A nanobody against a Bacillaceae PTS nitrogen regulatory IIA component

The binder covers a patch of helix, strand and loop on the nitrogen regulatory IIA component of a Bacillaceae phosphotransferase system (PTS). This surface mixes hydrophobic side chains with polar and charged ones, and the binder is a nanobody of 112 residues.

Target sequence: MQDDSFYQIYSNAALSTKNEVYVFLSNVARLEDPLQKEAVVKQLIQREGQGSMLIAEHVVLPHIESNKVGKSQIILIRLLHSIESWDAETKDIRLIIGVLLKENEDVQIKQKIASFMRALADEEYVDRLLTIEEEADFYKQIKR

Starting nanobody: EVQLVESGGGLVQAGGSLRLSCVASGIDIRGFFLAWYRQPPGNERDWVATIIGGLTFYADSVKGRFTVSRDNAKNTLYLQMNSLEPEDTATYYCWDRRSKIWGQGTLVTVSS

Computed backbone of the complex, before any changes:
């Protein structure tokens, strides 16, 4: 069984704007209904209206908890070229960490997600995710 | 300048409750990655809980007993601690991921 399948990892992604990122997230997400992609983009936009998604320099964490999400997913996107202007106040984004949570998620899965969130508090870990040049090493930092 | 000031610590008997406050200035706490940590006497600082926007996450040792919340009007993060145990004795710190600023801490002592 693939308990680790809740990670999706994309290195060298060619996304140039915030909207492209939200569309990408909706396209790769494991939704209850694949026809609900536009609703997920709308939810991400609504969430950003509640405050900044910037968690560190160059790193944004778009996130929702939604009944449209069929399986909780952590979607990591390392950009090939930075997004120079994410929004008026958020510049030079290089790493996107999408967190799409199923409503009423299993406690064991919530614990795995919490462990990942705890790891993000480690400044050295996030700096490594931003700076590791080799693709294989990037994958290892996430799946260790 | 970013400042975080914790308060609400004190002496409480096992089974009791306390609510800690972390008042922020220089940042807007909406949507930020904020956390509570604690440092038991003679030990390293341990993660307690994280709030990121509307999402909350807890260490296993406190899940079900502690609740993180915030009051955006007061720019304040809270930690509600219920069913306290002597092993919860520690100095509690709030922390902001973006600014990397720690508060000065507030001491919680849980007596048996």
């Amino acid at each position: 069984m693939q308990d680790d399948s809740f990670y999706q990892i994309y290195s060298n992604a060619a996304l140039s704007t915030k909207n492209e990122v939200y569309v990408f997230l909706s396209n790769v997400a494991r939704l209850e209904d694949p026809l609900q992609k536009e609703a997920v983009v709308k939810q991400l936009i609504q969430r950003e209206g509640q405050g900044s998604m910037l968690i560190a320099e160059h790193v944004v964490l778009p996130h929702i908890e939604s009944n449209k999400v069929g399986k909780s997913q952590i979607i990591l996107i390392r950009l090939l070229h930075s997004i120079e202007s994410w929004d008026a106040e958020t510049k030079d984004i290089r790493l996107i960490i999408g967190v799409l949570l199923k409503e009423n998620e299993d406690v064991q899965i919530k614990q795995k997600i919490a462990s990942f969130m705890r790891a993000l508090a480690d400044e050295e870990y996030v700096d490594r995710l931003l700076t590791i040049e080799e693709e294989a090493d990037f994958y290892k930092q996430i799946k260790r | 300048e970013v400042q975080l000031v914790e308060s609400g610590g004190g002496l409480v008997q096992a089974g009791g409750s306390l609510r800690l406050s972390c008042v922020a200035s220089g940042i807007d706490i909406r949507g930020f990655f904020l956390a509570w940590y604690r440092q038991p006497p003679g030990n390293e600082r341990d993660w307690v809980a994280t709030i990121i926007g509307g999402l909350t996450f807890y260490a296993d040792s406190v899940k079900g007993r502690f609740t993180v919340s915030r009051d955006n009007a007061k720019n304040t993060l809270y930690l509600q601690m219920n069913s306290l145990e002597p092993e919860d004795t520690a100095t509690y710190y709030c922390w902001d991921r973006r600014s990397k600023i720690w508060g000065q801490g507030t001491l919680v002592t849980v007596s048996s």

Numbering runs sequentially along each chain, with no antibody numbering scheme. All structures are predictions, and every effect on binding is computed from the modelled interface rather than measured.

At the start, the nanobody's CDR1 sets Phe33 against target Ile55, Leu120 and Ala121. From CDR2, Ile52 and Leu55 meet the region around target His63, while Phe57 rests on the helix bearing target Ile113, Ala114 and Met117. CDR3 reaches target Leu54 and the stretch from Leu120 to Glu123, and framework Trp47 lies against target Arg118. Each variant is compared with the working design, meaning the best one so far.

1. What does Tyr58Met do in the nanobody's CDR2? Result: Predicted affinity decreases. Tyr58 has no stable contact with the target, yet with methionine there the complex cannot be modelled with confidence. Lost contacts do not explain this, though the aromatic ring may help support the nanobody's own structure. The starting sequence remains the working design.

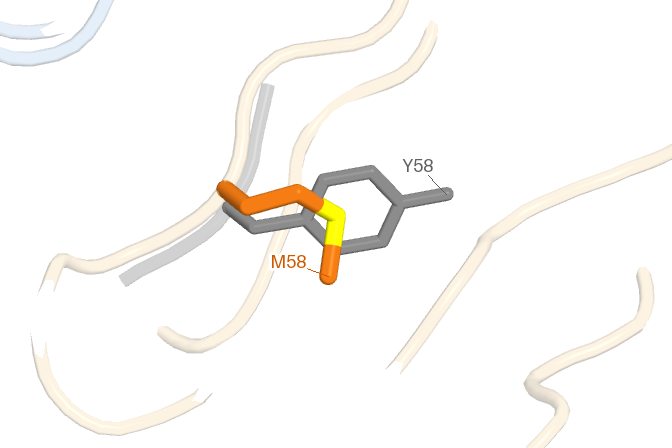
Tyr58Met in close-up, with no target residue near enough to draw; close-ups show the old side chain in gray, the new one in orange and target residues in blue. These views use one predicted model apiece and draw its polar contacts as dashes; a bond that most other predictions lack is treated as absent in the text.

2. How does Ser99Asn in CDR3 fare? Result: Predicted affinity increases greatly, and the mutation is carried forward. Neither serine nor asparagine holds a lasting contact with the target, so the effect appears indirect, perhaps through the shape of the loop. Elsewhere, the backbone of nanobody Gly31 gains a hydrogen bond to target Arg47. Nanobody Phe33 and Trp47 gain packing on target Met117 and Ala114 respectively, while nanobody Phe33 and Trp95 leave target Ala121.

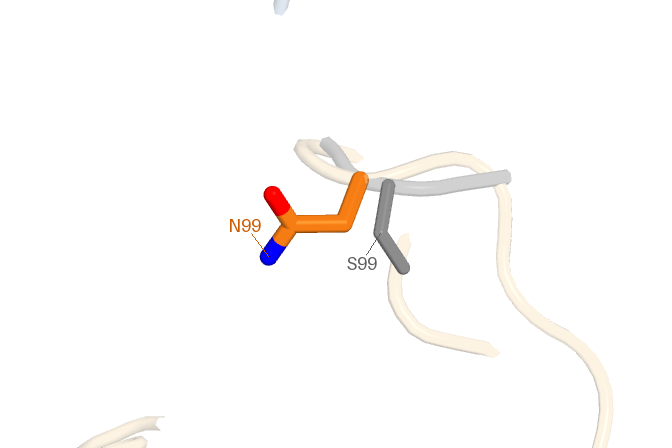
Ser99Asn in close-up, with no target residue within drawing range.

3. What happens with Tyr58Pro in CDR2? Result: The mutation is computed to be strongly unfavorable and is dropped. Both residues only graze target Ala114, and nanobody Trp95 even regains its packing on target Ala121, so the contacts offer no explanation. Proline restricts the backbone, but methionine also did poorly here, which suggests that the tyrosine itself has a structural role.

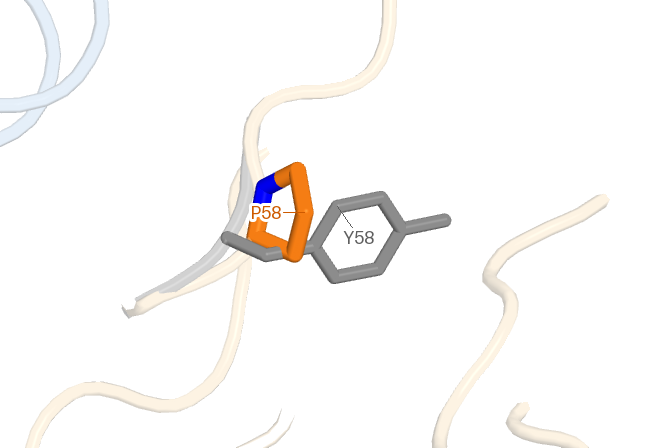
Tyr58Pro in close-up, with no target residue close enough to appear.

4. What is the effect of Arg97Phe in CDR3? Result: Predicted affinity decreases sharply, so arginine stays. Arg97 hydrogen-bonds to the backbone of target Leu120 and lies against target Ala121. A phenyl ring cannot donate that bond, a plausible reason why the variant yields no reliable binding arrangement.

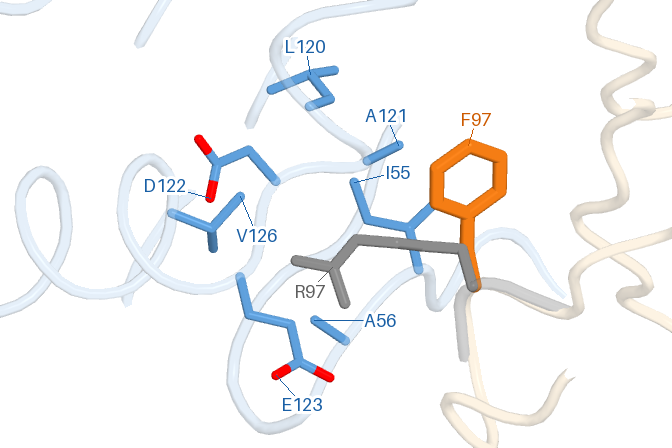
Arg97Phe overlaid on the earlier design's pose, near target Ile55, Leu120, Ala121 and Glu123.

5. How does Leu55Trp in CDR2 compare? Result: Predicted affinity is essentially unchanged, and leucine is retained. Leucine packs against target His63 and Leu101; tryptophan keeps these and extends to target Ile64, Glu65, Val99 and Met117. Nanobody CDR1 also picks up contacts, but nanobody Phe33, Trp47 and Phe57 lose their packing on target Met117, Ala114 and Leu101 respectively. The larger ring seems to redistribute contact without a net benefit.

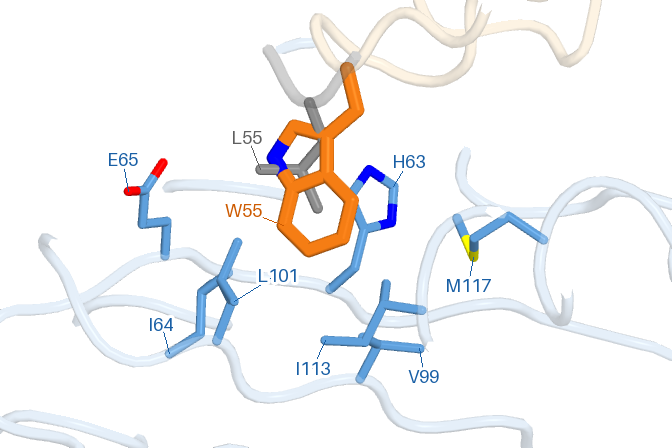
Leu55Trp among target His63, Ile64, Glu65, Val99, Leu101 and Met117.

6. What follows from Gly53Tyr in CDR2? Result: This variant is computed to be highly unfavorable and is set aside. Gly53 lightly touches target Arg47 and His63, and with tyrosine no dependable placement of the nanobody emerges. There may be too little room for a ring, or the loop may need a backbone conformation that glycine adopts most easily.

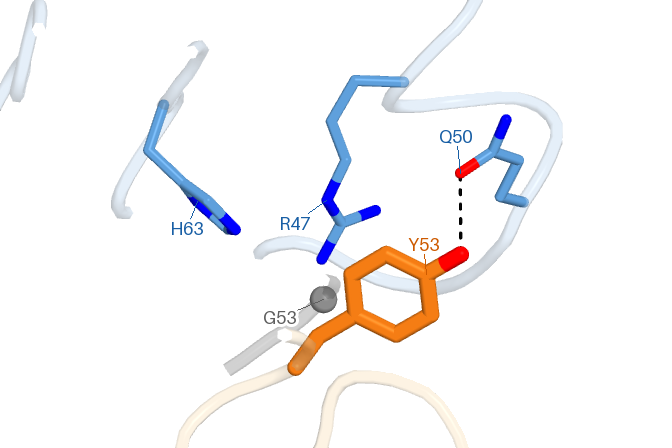
Gly53Tyr beside target Arg47, Gln50 and His63.

7. What does Phe32Ile do in CDR1? Result: The mutation is computed to be favorable and joins Ser99Asn in the working design. Old and new side chains both just brush target Ser52. The visible change is next door, where nanobody Phe33 trades target Met117 for Ala121. A smaller, branched hydrophobic residue may seat the loop better, though its own contacts do not show why.

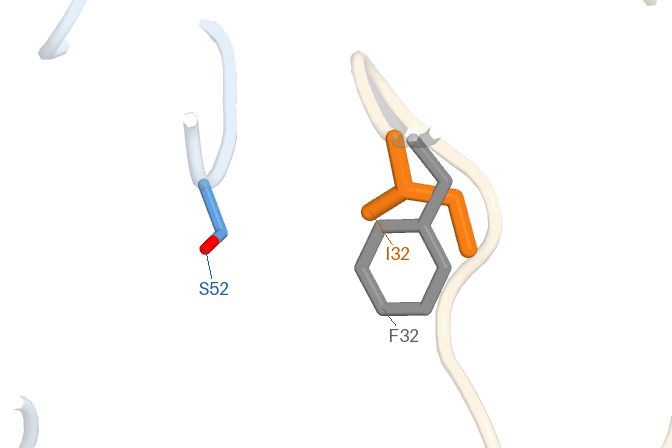
Phe32Ile next to target Ser52.

8. How does Gly31Ala in CDR1 fare? Result: Predicted affinity decreases steeply, and glycine is kept. The backbone hydrogen bond from this position to target Arg47 disappears, and alanine makes no stable contact in its place. Nanobody Ile32 now meets target Met53 and Ile55, while nanobody Ile52 shifts from target His63 to Met117. Even a methyl group appears enough to disturb the way the loop sits.

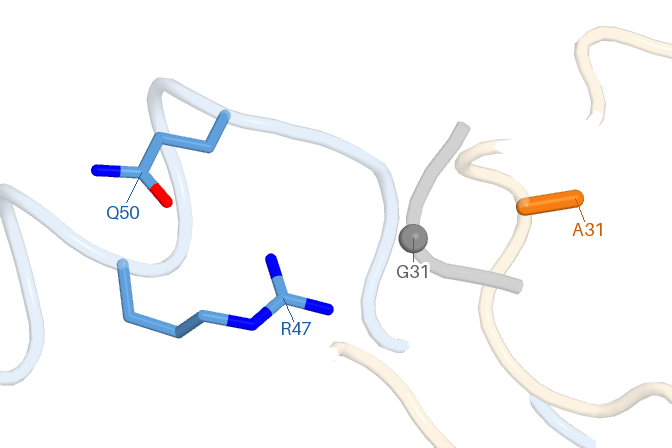
Gly31Ala near target Arg47 and Gln50.

9. What happens with Ile52Thr in CDR2? Result: Predicted affinity increases, and the working design becomes Ser99Asn+Phe32Ile+Ile52Thr. Isoleucine packs against target Leu61 and His63. Threonine still rests on His63 and hydrogen-bonds to it through both backbone and side chain, so a small hydroxyl-bearing residue probably suits the polar imidazole better. Nanobody Phe33 takes over the Leu61 contact, and nanobody Tyr37 and Trp95 engage target Ala121 by packing and by a hydrogen bond to its backbone, respectively. In exchange, nanobody Leu55 leaves target Leu101 and nanobody Phe57 leaves target Ala114.

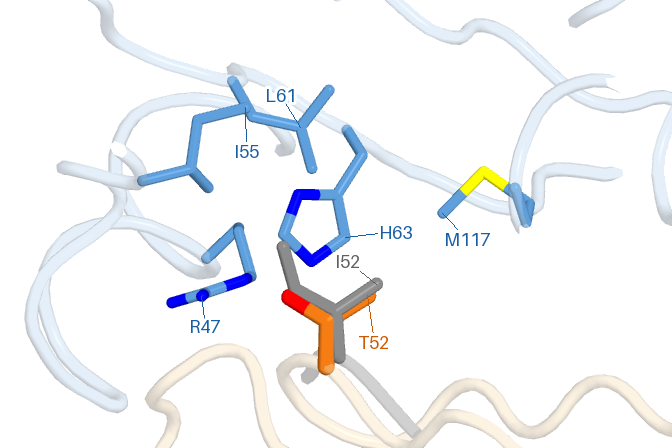
Ile52Thr with target Arg47, Ile55, Leu61, His63 and Met117.

10. What is the effect of Gly54Asn in CDR2? Result: The change is computed to be about neutral and is not adopted. Glycine barely reaches target Gln50, and asparagine finds no steady partner. The position seems to lie at the margin of the interface, where an added amide neither helps nor interferes.

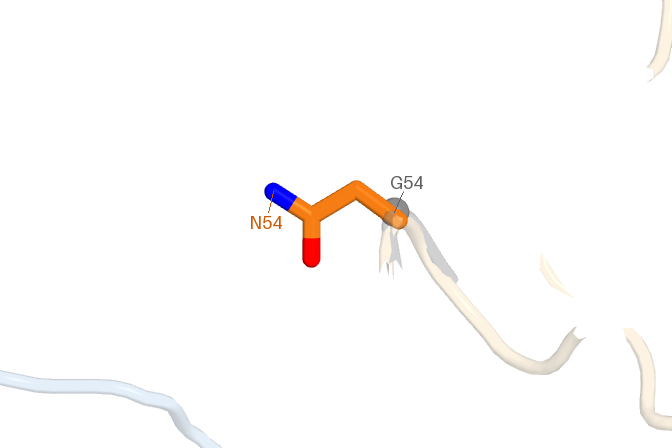
Gly54Asn in close-up, with no target residue near enough to be shown.

11. How does Lys100Asn in CDR3 compare? Result: It is computed to be very unfavorable, so lysine stays. Lys100 lies along target Glu123 and forms salt bridges with both Glu123 and Asp127. The shorter, neutral asparagine manages only a hydrogen bond to Glu123. Contacts shift elsewhere too, including loss of the bond from nanobody Trp95 to target Ala121, but the likeliest cause is removal of a positive charge from an acidic patch.

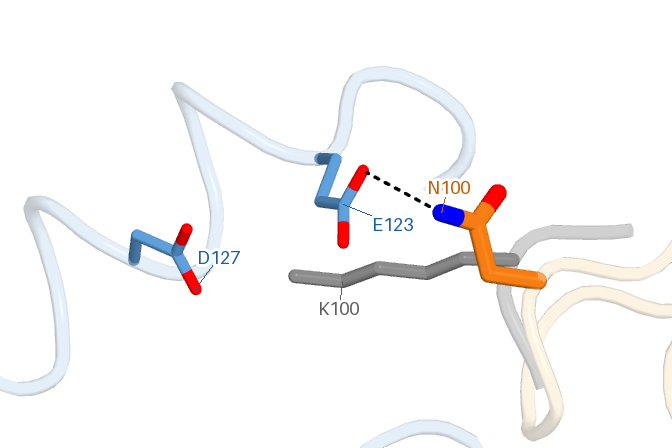
Lys100Asn facing target Glu123 and Asp127.

12. What follows from Gly31Ser in CDR1? Result: A large decrease in predicted affinity leaves the working design as it is. Serine rests against target Ser52 but, like alanine, loses the backbone hydrogen bond to target Arg47. Its neighbor, nanobody Arg30, also lets go of target Gln50, and nanobody Phe33 loses target Leu120. New packing elsewhere apparently cannot make up for the disturbed loop.

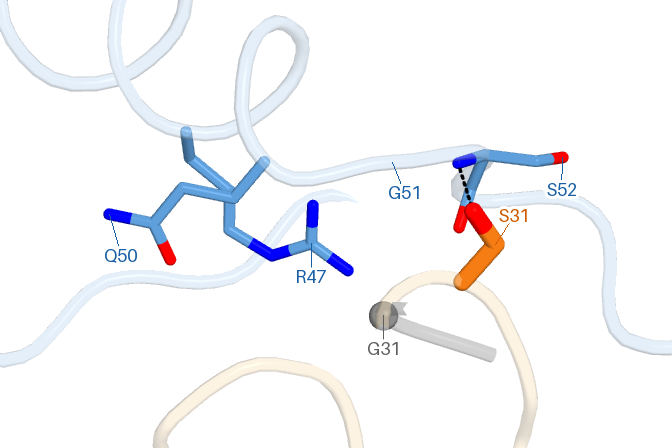
Gly31Ser near target Arg47, Gln50, Gly51 and Ser52.

13. What does Gly31Asp do in the same loop? Result: Predicted affinity decreases greatly, and the variant is discarded. Aspartate might in principle pair with target Arg47, the partner of the glycine backbone, but no trustworthy model of the complex results. With alanine, serine and aspartate all faring badly, the position appears to need glycine's small size or backbone freedom.

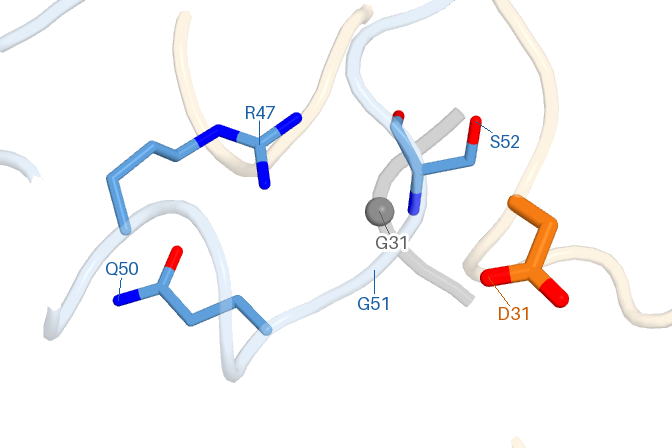
Gly31Asp superimposed on the earlier design's pose, with target Arg47, Gln50, Gly51 and Ser52.

14. How does Ile32Lys in CDR1 fare? Result: The mutation is computed to be unfavorable, and isoleucine remains. Lysine skims target Ser52 just as isoleucine does. However, nanobody Arg30, Arg97 and Arg98 lose hydrogen bonds to the target's Gln50 backbone, Glu123 backbone and Ser52 respectively, although Arg98 gains packing on target Ala56. Position 32 probably acts by positioning other residues, a task a flexible, charged chain may do less well.

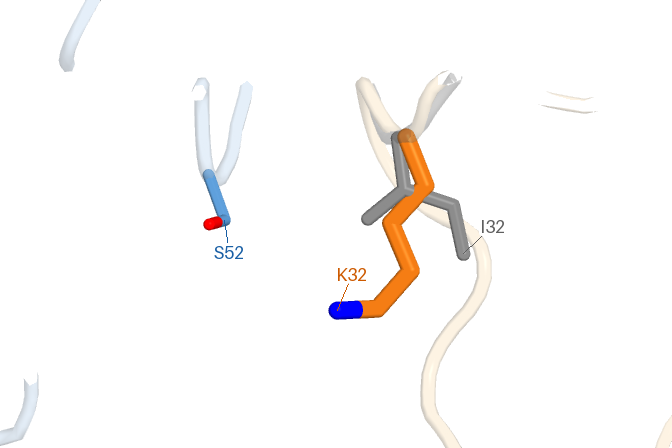
Ile32Lys alongside target Ser52.

15. What happens with Arg30Pro in CDR1? Result: Predicted affinity decreases, so the mutation is not kept. Arg30 hydrogen-bonds to the backbone of target Gly49 and Gln50 and packs against Gln50. Proline has no hydrogen-bond donor and only grazes target Gln50, Gly51 and Ser52. Losing this hold on the end of the target helix likely accounts for the decrease.

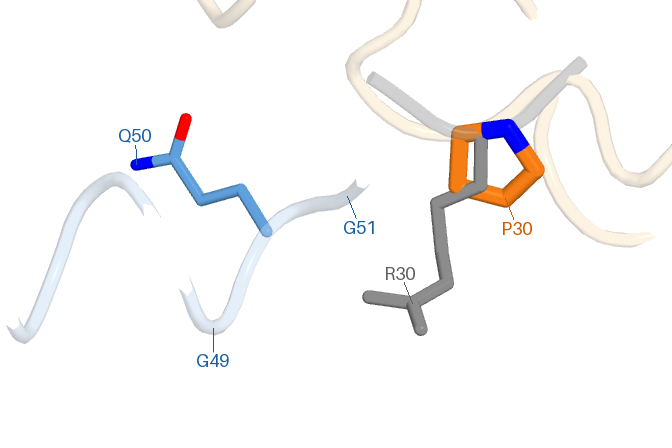
Arg30Pro beside target Gly49, Gln50 and Gly51.

16. What is the effect of Arg97Phe in the present working design? Result: It is again computed to be strongly unfavorable and is rejected. Arg97 by now hydrogen-bonds to the backbone of target Leu120 and Glu123, packs against target Ala121 and Val126, and forms a salt bridge with target Asp127. Phenylalanine gives up all of this for packing on target Ile55, while nanobody Phe33 moves off target Leu120 and Ala121. Hydrophobic contact seems a poor substitute for the polar network.

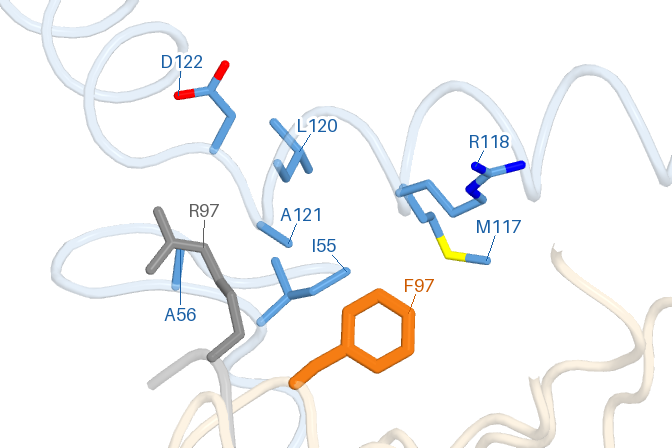
Arg97Phe with target Ile55, Ala56, Met117, Leu120 and Ala121.

17. How does Ile32Gly in CDR1 compare? Result: Predicted affinity decreases, and the working design is unchanged. The faint contact with target Ser52 persists, but nanobody Arg30 loses target Gln50 and nanobody Tyr37 loses target Ala121, despite new packing by nanobody Phe33 and Phe57. Since isoleucine outperforms phenylalanine, lysine and glycine, a medium-sized hydrophobic side chain may support this loop best.

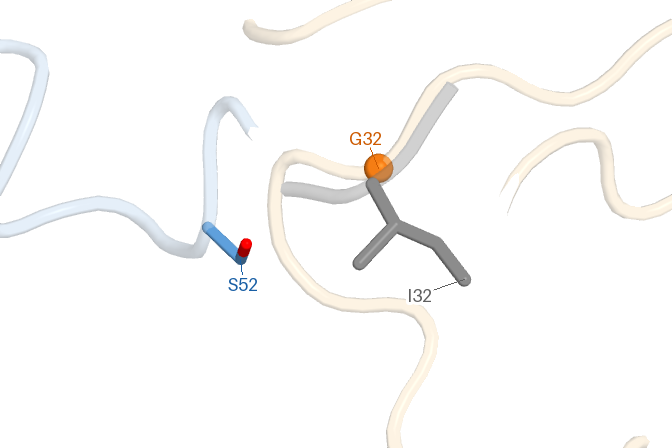
Ile32Gly close to target Ser52.

18. What follows from Arg97Asn in CDR3? Result: The variant is computed to be highly unfavorable, so arginine is retained. Asparagine hydrogen-bonds to the backbone of target Ile55 but makes none of arginine's contacts from target Leu120 to Asp127. Nanobody Tyr37 gains a bond to the target's Ala121 backbone, while nanobody Arg30 loses its bond to target Gln50. Polarity alone appears insufficient: arginine's reach and charge probably both matter.

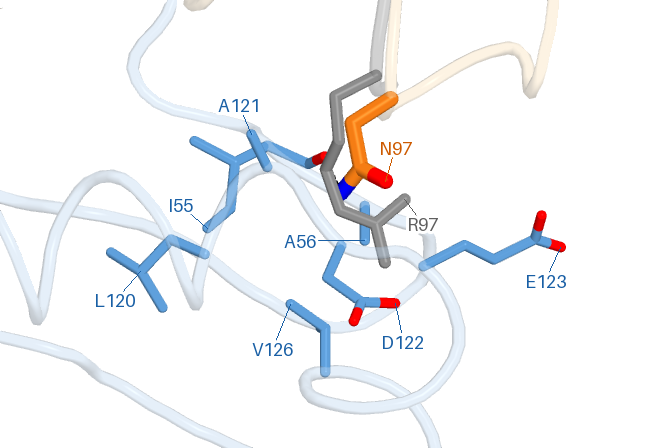
Arg97Asn near target Ile55, Leu120, Ala121, Glu123 and Val126.

The best design overall is Phe32Ile+Ile52Thr+Ser99Asn. Its predicted affinity is far higher than that of the starting nanobody, and its interface is modelled with confidence.

Final sequence: EVQLVESGGGLVQAGGSLRLSCVASGIDIRGIFLAWYRQPPGNERDWVATITGGLTFYADSVKGRFTVSRDNAKNTLYLQMNSLEPEDTATYYCWDRRNKIWGQGTLVTVSS

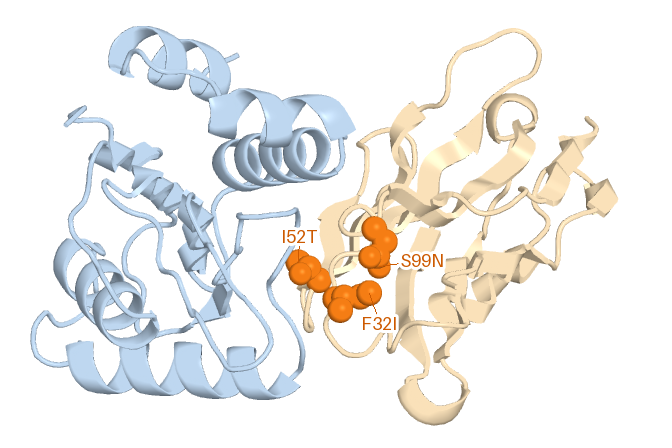
The whole final complex, with the target in pale blue, the nanobody in pale orange and the side chains that differ from the start as orange spheres.

What does this target want from a binder? The predictions favor long, positively charged side chains facing its acidic Glu123 and Asp127, supplied by nanobody Arg97 and Lys100. They also favor hydrogen bonds to the target's Arg47 to Ser52 stretch, made by nanobody Arg30, the backbone of Gly31, and Arg98. Opposite target His63, a small polar threonine at nanobody position 52 is preferred to isoleucine.

The modelled hydrophobic contact comes largely from aromatic residues that were not varied: nanobody Phe33 on target Ile55, Leu61, Leu120 and Ala121, and nanobody Phe57 on target Leu101, Ile113 and Met117. Nanobody Tyr37, Trp47 and Trp95 add contacts around target Arg118 and Ala121. Among nanobody positions that touch the target little or not at all, the predictions favor isoleucine at 32, tyrosine at 58 and asparagine at 99, probably for their influence on the nanobody's shape.

Tryptophan at nanobody position 55 and asparagine at 54 bring no computed advantage. The changes to avoid in the nanobody, on these predictions, are a side chain at Gly31, a bulky ring at Gly53, proline at 30, lysine or glycine at 32, replacement of Tyr58, and loss of the positive charge at 97 or 100.